The target was the UPF0102 protein SAMN05660895_0294 from Thermoflavifilum, and the binder was a 116-residue nanobody. Every structure and every effect on binding described here was inferred by computation, and none was measured.

Target sequence: MAVHHQTGKEGEMLARQYLEKLGFEILHQNWRDEHREIDIIARKDKLLVFVEVKTRRGYRGGWPEYAIHAKKEADLLTAAQHYLEENPFEGEVRFDVIAIVFDARQQPHVHHIPDALQ

Starting nanobody: QVQLQESGGGLVQAGGSLRLSCAASGNISSRDVFGWYRQAPGKEREFVAGIGRIRAIYADSVKGRFTISRDNAKNTVYLQMNSLKPEDTAVYYCAALILRLPKFYWGQGTQVTVSS

Predicted complex (target, then binder):
């Protein structure tokens, strides 16, 4: 229980830092829309990005599932719709995945998948 | 500016099929996201299916029965509804997320009624 909570929290922090290093401004973390949540909402210039963060801690290694789960995708689209109705934006929207994998030595590896809802 | 027009709704017996169409007009990219939502009497509008450039996603309640598809040459999105149940009775709305605005657009809705 505590290890999974800490891993997810570390993953979200690392994803935020990764985006900030790329020049994104973090607008929201864990933005809630009823039962739905968007992990990160960020902008850079005229690009608004809705981000799903996936985090895994493993001692054997292996690649995480990069695709967004179908139910999560439906929730993300609905939450993004509600966000845009409340927060008009002039520019373009994109949906991304950031996967954080901690290897056997507890070192994080960041994999950014832009435009993941193709 | 985008306009969406649904068609194909109607009355059908349980177990039957219907195909909804959504004709879209305006400046639309193949990367824009389309979807279907529905609203039953006394309930909130709920997600049914969505489609991006390639991938389709479905609500759990319709998986295996409904299929969303798009024809970019015609700017038209379809919802094939098979094995219909009375609980599928609702007004069905086409929706589009135009990524470059960005904005969600809604159609006027088409009634689907499934009799037992």
């Amino acid at each position: 229980m505590a290890v999974h909570h800490q891993t997810g929290k570390e993953g979200e922090m690392l994803a935020r830092q990764y985006l900030e290093k790329l020049g994104f401004e973090i607008l929201h973390q864990n933005w809630r829309d009823e039962h739905r949540e968007i992990d990160i909402i960020a902008r850079k210039d005229k690009l608004l990005v809705f981000v799903e963060v996936k985090t895994r801690r493993g001692y054997r290694g292996g690649w995480p599932e990069y695709a967004i789960h179908a139910k999560k995708e439906a929730d993300l689209l609905t939450a993004a719709q509600h966000y845009l109705e409340e927060n008009p934006f002039e520019g373009e929207v994109r949906f991304d995945v950031i996967a954080i994998v901690f290897d056997a030595r507890q070192q994080p590896h960041v994999h950014h998948i832009p435009d993941a809802l193709q | 500016q985008v306009q969406l027009q649904e068609s194909g709704g109607g009355l059908v017996q349980a177990g039957g099929s219907l195909r909804l169409s959504c004709a879209a007009s305006g400046n639309i990219s193949s990367r824009d996201v389309f979807g279907w939502y529905r609203q039953a009497p006394g309930k909130e509008r709920e997600f049914v299916a969505g489609i991006g450039r390639i991938r389709a996603i479905y609500a759990d309640s319709v998986k295996g029965r409904f299929t969303i598809s798009r024809d970019n040459a015609k700017n038209t999105v379809y919802l094939q509804m098979n094995s219909l149940k009375p609980e599928d009775t609702a007004v069905y709305y086409c929706a589009a997320l135009i990524l470059r605005l960005p904005k969600f657009y809604w159609g006027q809705g088409t009634q689907v009624t499934v009799s037992s």

Residues are numbered sequentially along each chain, without an antibody numbering scheme. In the starting model, the nanobody's CDR3 lay along a target strand, with backbone hydrogen bonds from L99 to target V93 and from L101 to target G91. Binder L97 packed against target F95, and P102 against L84, F89 and V93. A target helix carrying E73, A74, L77 and Q81 was covered by binder I57, F47, V33, F104 and W106. Binder R31 and R55 formed salt bridges with target D115 and E73, respectively, while R53 and R55 hydrogen-bonded to the target's last residue, Q118.

## Step 1: R100G

Binder R100, in CDR3, only grazed target G91 and E92. Replacing it with glycine was predicted to be damaging, and the starting design was kept. The variant could not be placed on the target with confidence. Glycine may have made the loop too flexible, or removed a useful positive charge near E92.

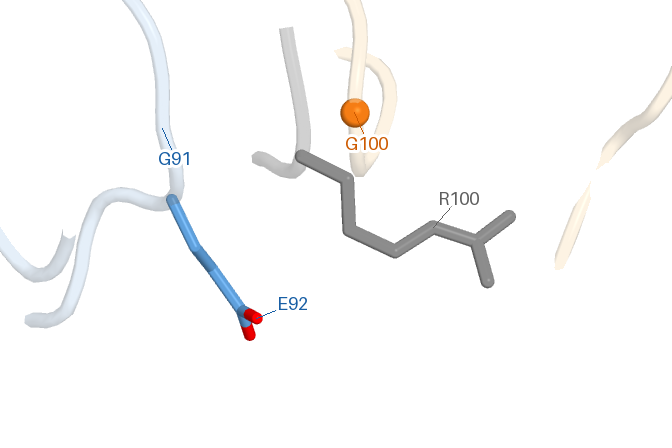
R100G laid onto the earlier pose near target G91 and E92, with the old side chain gray, the new one orange and target residues blue. The close-ups each come from a single predicted structure, whose polar contacts are dashed; a bond that most other predictions lack is treated as absent in the text.

## Step 2: P102Y

Binder P102, also in CDR3, rested against the hydrophobic target residues L84, F89 and V93. The calculation disfavored tyrosine here, and the substitution was dropped. No reliable pose emerged, perhaps because the large ring could not fit where the compact proline had sat.

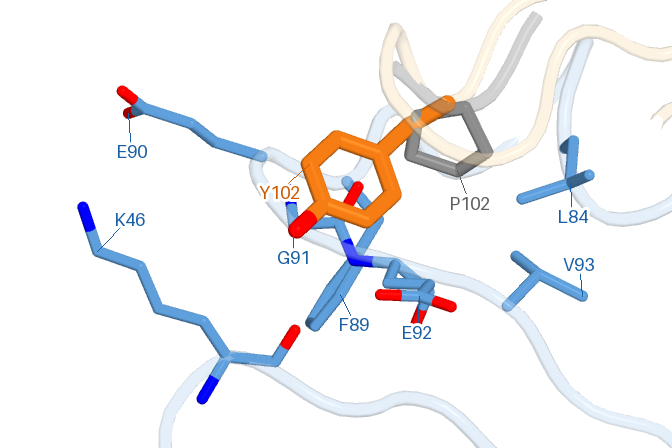
P102Y laid onto the earlier pose, with target residues including L84, F89 and V93.

## Step 3: F104D

The ring of binder F104, in CDR3, lay against Q81 on the target helix. With aspartate in its place, the nanobody was expected to be a weaker binder, so phenylalanine stayed. The pose was again uncertain. Aspartate offered little packing surface and may have brought a negative charge too near target E85.

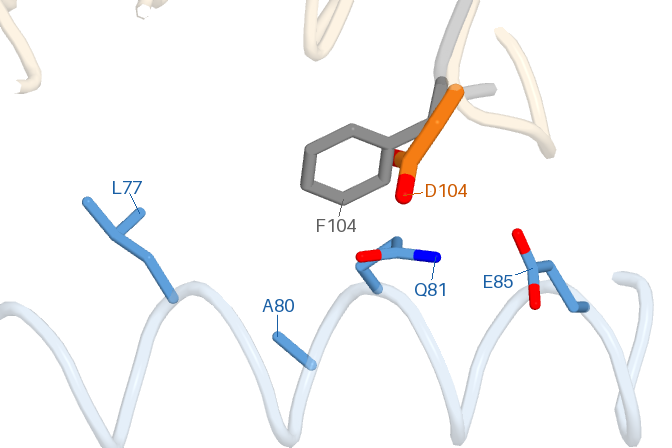
F104D laid onto the earlier pose, with target L77, A80, Q81 and E85.

## Step 4: P102A

Alanine replaced the binder proline that touched target L84, F89 and V93. This variant was predicted to bind far more tightly and became the working design. A102 packed against F89 and formed a backbone hydrogen bond with target G91, a role previously held by L101. Binder L97 also reached target V93, and F104 reached L84. Unlike proline, alanine has a backbone NH to donate, and together with its small size this probably let the loop settle more closely against the target.

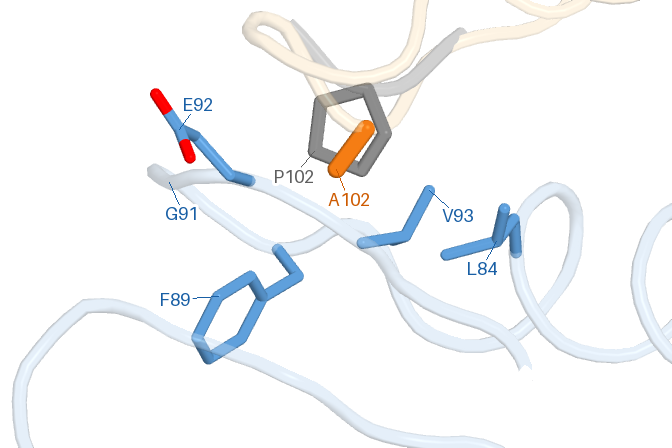
P102A with target L84, F89, G91, E92 and V93.

## Step 5: R31Y/R53G

Binder R31, in CDR1, paired with target D115, and both it and R53, in CDR2, made backbone hydrogen bonds to Q118. The double substitution was disfavored by the calculation and was not kept. The binder shifted: Y31 packed on target L77 and T78 and hydrogen-bonded to Q81, while G53 bonded to E85. Binder V33, R55 and R100 lost contacts with L77, Q118 and E92, respectively. The new arrangement apparently did not repay the lost grip on the target's tail, though neither substitution could be blamed alone.

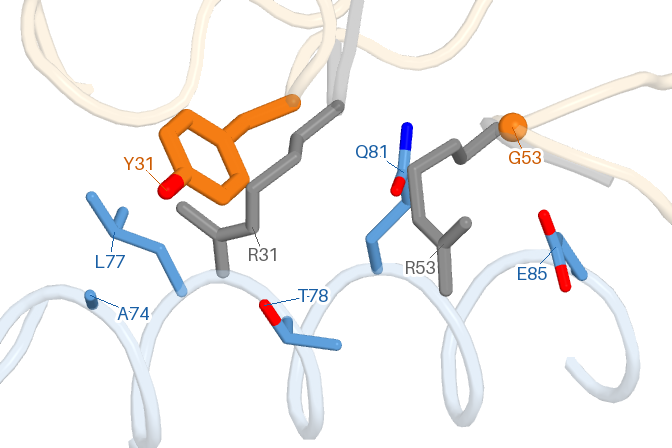
R31Y/R53G, with the old binder laid onto the new pose near target A74, L77, T78, Q81 and E85.

## Step 6: L99S

Binder L99 met target V93 through both its side chain and a backbone hydrogen bond. Serine was predicted to be tolerated, with no clear gain, so the working design stood. S99 kept the hydrogen bond and gave up the packing, suggesting that the backbone mattered more here.

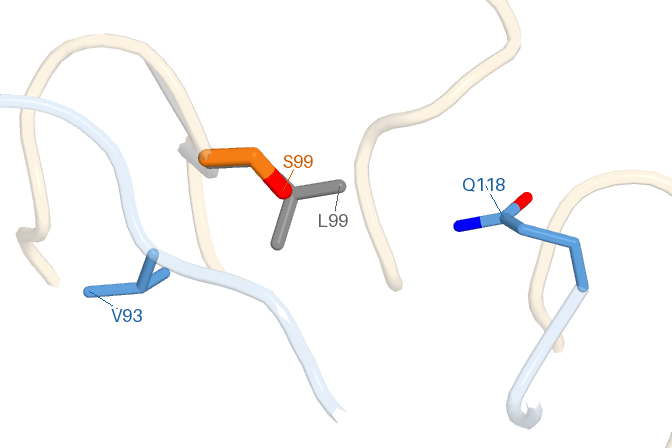
L99S with target V93 and Q118.

## Step 7: L97I/L99V

In CDR3, binder L97 packed against target V93 and F95, and L99 packed and hydrogen-bonded with V93. Predicted binding was essentially unchanged, and the pair was not adopted. I97 retained only F95, while V99 preserved the leucine's interactions. Binder Y37 gained a hydrogen bond to target T78 and F104 touched E85, but W106 left Q81. These small exchanges seemed to cancel out.

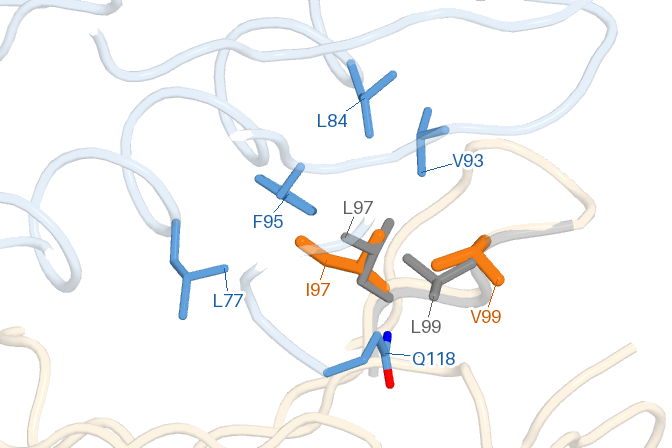
L97I/L99V with target L77, L84, V93, F95 and Q118.

## Step 8: A102V

Binder A102 touched target F89 and bonded through its backbone to G91. Valine was predicted to be severely damaging, and alanine was retained. There was no dependable pose to inspect. Valine also has a backbone NH, so the likely problem was its branched side chain crowding the site or altering the loop's shape.

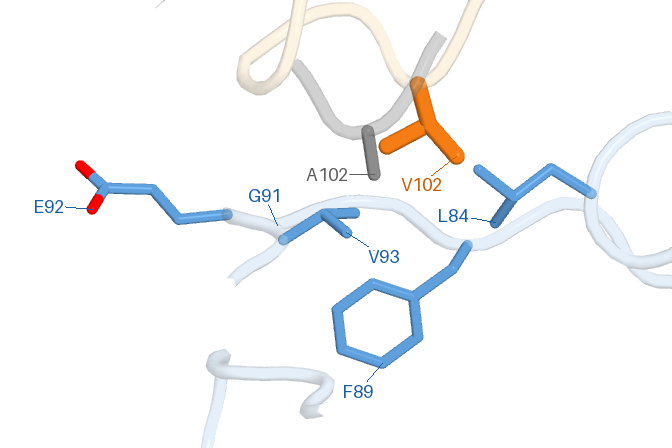
A102V with target L84, F89, G91, E92 and V93.

## Step 9: L99H

Histidine replaced binder L99, the packing and hydrogen-bonding partner of target V93. The calculation was indifferent to the change, and leucine stayed. H99 kept only the backbone bond, while binder R53 gained a backbone-to-backbone bond with target Q118 and I57 touched A70. As with serine, side-chain packing at position 99 appeared dispensable.

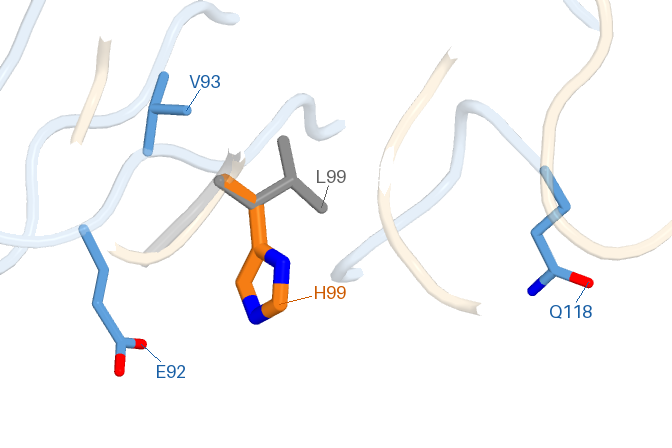
L99H with target E92, V93 and Q118.

## Step 10: L101E

Binder L101, in CDR3, now made only glancing contact with target F89 and G91. Glutamate was predicted to be advantageous and was carried into the working design. E101 was just as peripheral, and binder R55 lost its backbone bond with target Q118, so the contacts did not explain the gain. A charged residue may simply have suited a largely exposed position better than leucine.

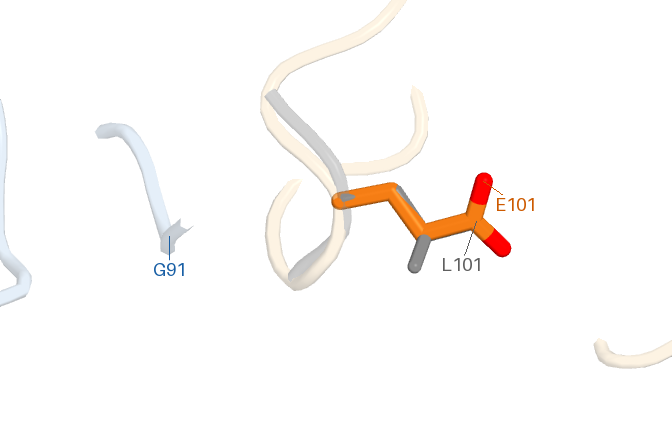
L101E beside target G91.

## Step 11: L99S

Serine was tested again, now alongside E101, in place of the binder leucine that packed and hydrogen-bonded with target V93. The variant was expected to bind about as well as the working design and was set aside. Once more the backbone bond survived without the packing, consistent with a permissive position.

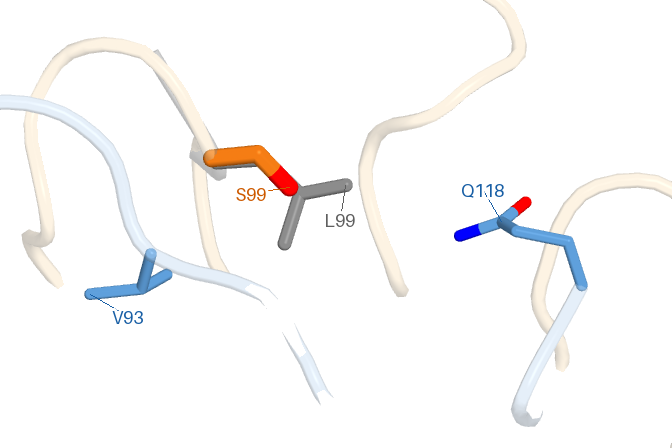
L99S with target V93 and Q118.

## Step 12: V33I/I54V

Binder V33, in CDR1, lay at the fringe of target L77 and Q118, while I54, in CDR2, only brushed Q118. Together the substitutions were expected to give a stronger binder, and both entered the working design. I33 packed against target L77, F95 and L117, whereas V54 remained marginal. The extra carbon at position 33 plausibly filled a hydrophobic gap, although neither change was tested alone.

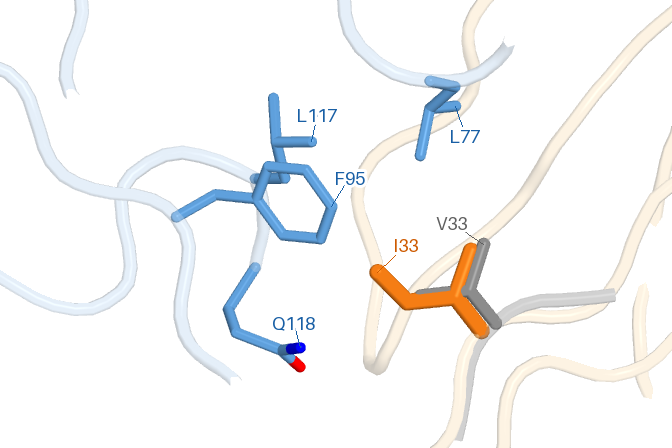
V33I with target L77, F95, L117 and Q118.

## Step 13: F104Y

Binder F104 covered target Q81 and L84. Tyrosine was predicted to be tolerated but offered no clear advantage, so it was not taken forward. Y104 kept the same partners, while binder R31 added packing on target Q118 and I57 on L77. The ring seemed to do the work, with the hydroxyl adding little.

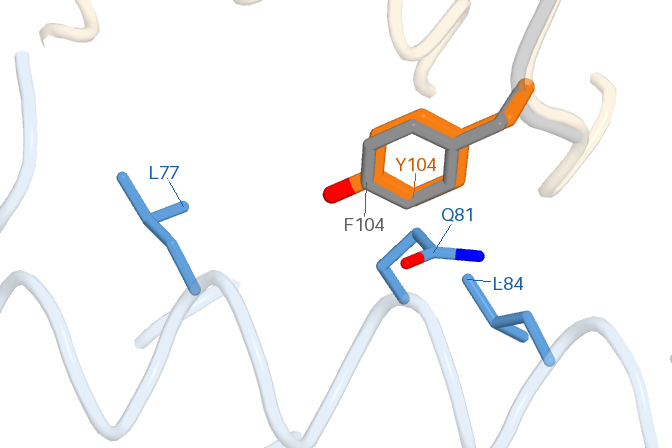
F104Y with target L77, Q81 and L84.

## Step 14: R31E

Binder R31 formed a salt bridge with target D115 and a backbone hydrogen bond to Q118. The charge-reversed variant was predicted to bind more weakly and was discarded. E31 kept the hydrogen bond but lost the salt bridge. With no other substitution involved, this pointed to the value of a positive charge facing D115.

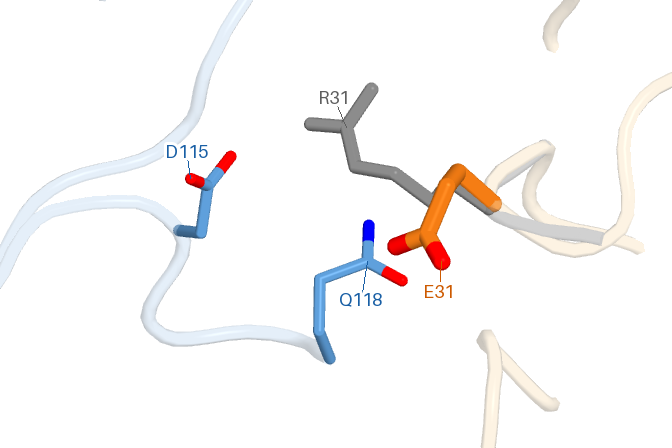
R31E with target D115 and Q118.

## Step 15: F104I

Isoleucine replaced the binder phenylalanine lying over target Q81 and L84. The calculation disfavored it, leaving the working design unchanged. I104 touched Q81 and E85 but no longer L84, and binder W106 gained a hydrogen bond to E85. Taken with aspartate and tyrosine, this suggested that the site called for a broad aromatic ring, and that hydrophobicity alone was insufficient.

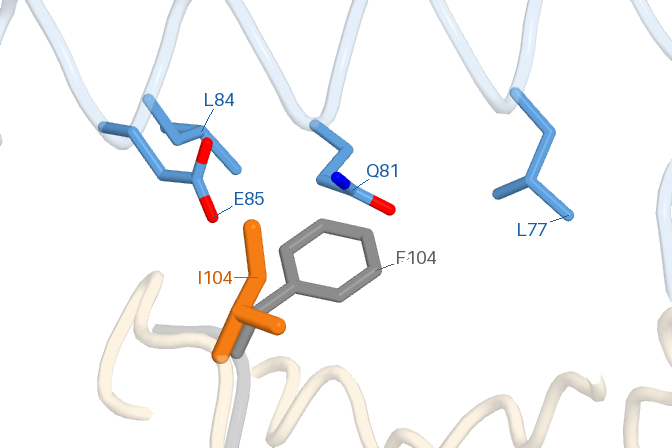
F104I with target L77, Q81, L84 and E85.

## Step 16: R55S/L99N

In the working design's model, binder R55, in CDR2, paired with target E73, packed against L117 and Q118, and shared a backbone bond with Q118. Binder L99 packed and hydrogen-bonded with target V93. This pair was expected to make a much weaker binder and was not kept. S55 hydrogen-bonded to Q118 but lost the salt bridge and packing, while N99 retained the V93 interactions. Binder R31 and R53 lost their backbone bonds to Q118, although R53 bonded to it in another way, V54 packed on it, and A102 touched target E92. Given the earlier tolerance at position 99, losing R55 was the likelier cause.

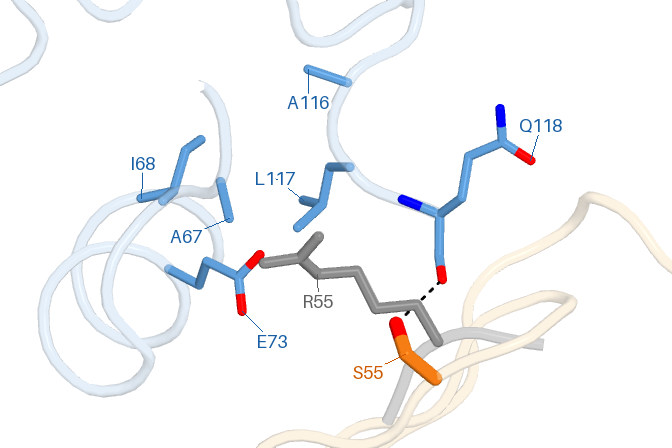
R55S with target residues including E73, L117 and Q118.

## Step 17: R31S/R55Y

Binder R31 and R55 made salt bridges to target D115 and E73, respectively, and both contacted the target's tail. Replacing them together was predicted to be highly damaging, so the arginines stayed. S31 scarcely reached Q118. Y55 packed on L117 and Q118 and hydrogen-bonded to the L117 backbone, and binder V54 packed on Q118. These contacts apparently could not replace the salt bridges, though each substitution's share remained unknown.

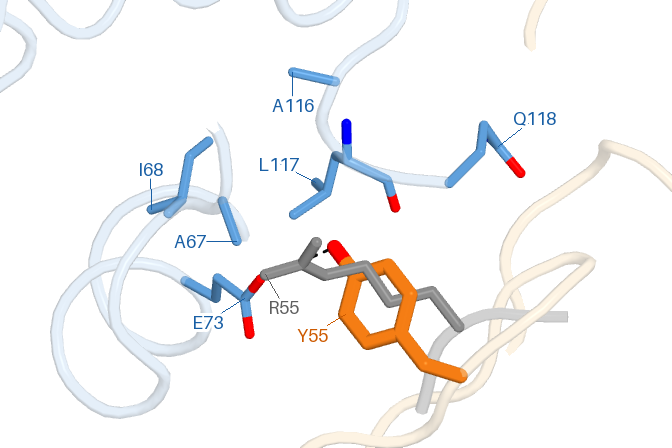
R55Y with target residues including E73, L117 and Q118.

## Step 18: A102P

Proline was restored in place of binder A102, which touched target F89 and hydrogen-bonded to G91. The reversion was predicted to bind more weakly, and alanine was kept. P102 regained its packing on L84, F89 and V93 but lacked the G91 bond. This supported the inference that backbone pairing was worth more here than extra hydrophobic contact.

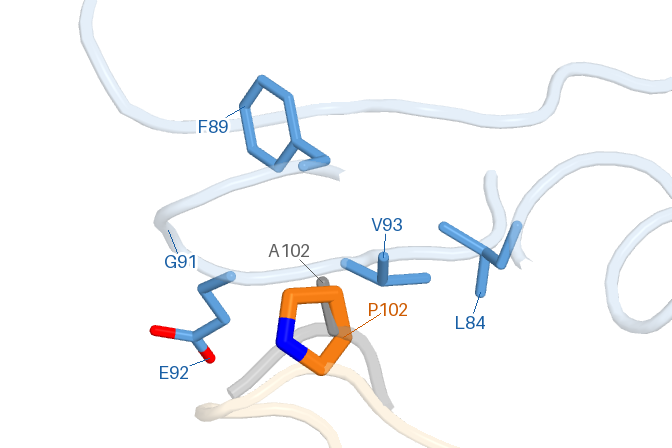
A102P with target L84, F89, G91, E92 and V93.

## The final design and what the target wants

The best design overall came from step 12 and carried V33I/I54V/L101E/P102A. It was predicted to bind far more tightly than the starting nanobody, with a confidently modelled interface.

Final nanobody: QVQLQESGGGLVQAGGSLRLSCAASGNISSRDIFGWYRQAPGKEREFVAGIGRVRAIYADSVKGRFTISRDNAKNTVYLQMNSLKPEDTAVYYCAALILREAKFYWGQGTQVTVSS

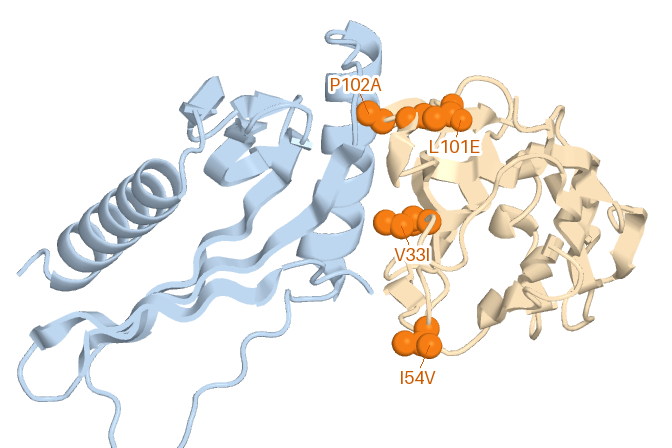
The whole final complex, with the target pale blue, the binder pale orange and side chains that differ from the start as orange spheres.

The predictions favored a CDR3 that paired its backbone with target V93 and G91 through binder positions 99 and 102. Position 102 did best with a small side chain and a free backbone NH, as in alanine. Position 99 accepted varied side chains, and the peripheral position 101 preferred glutamate to leucine.

Around this pairing, the calculation favored an aromatic ring at binder position 104 over target Q81 and L84, and accepted leucine or isoleucine at 97 against F95. Isoleucine at 33, tested only alongside V54, suited the hydrophobic patch of target L77, F95 and L117. Arginines at binder 31 and 55 complemented target D115 and E73, with the more direct evidence at 31. Framework F47 and W106 also covered the helix, and framework E44 sat near the like-charged target E34, but none of these binder positions was varied.

The choices the predictions argued against were proline, valine or tyrosine at 102, glycine at 100, aspartate or isoleucine at 104, and any combination that gave up the salt bridges to D115 or E73.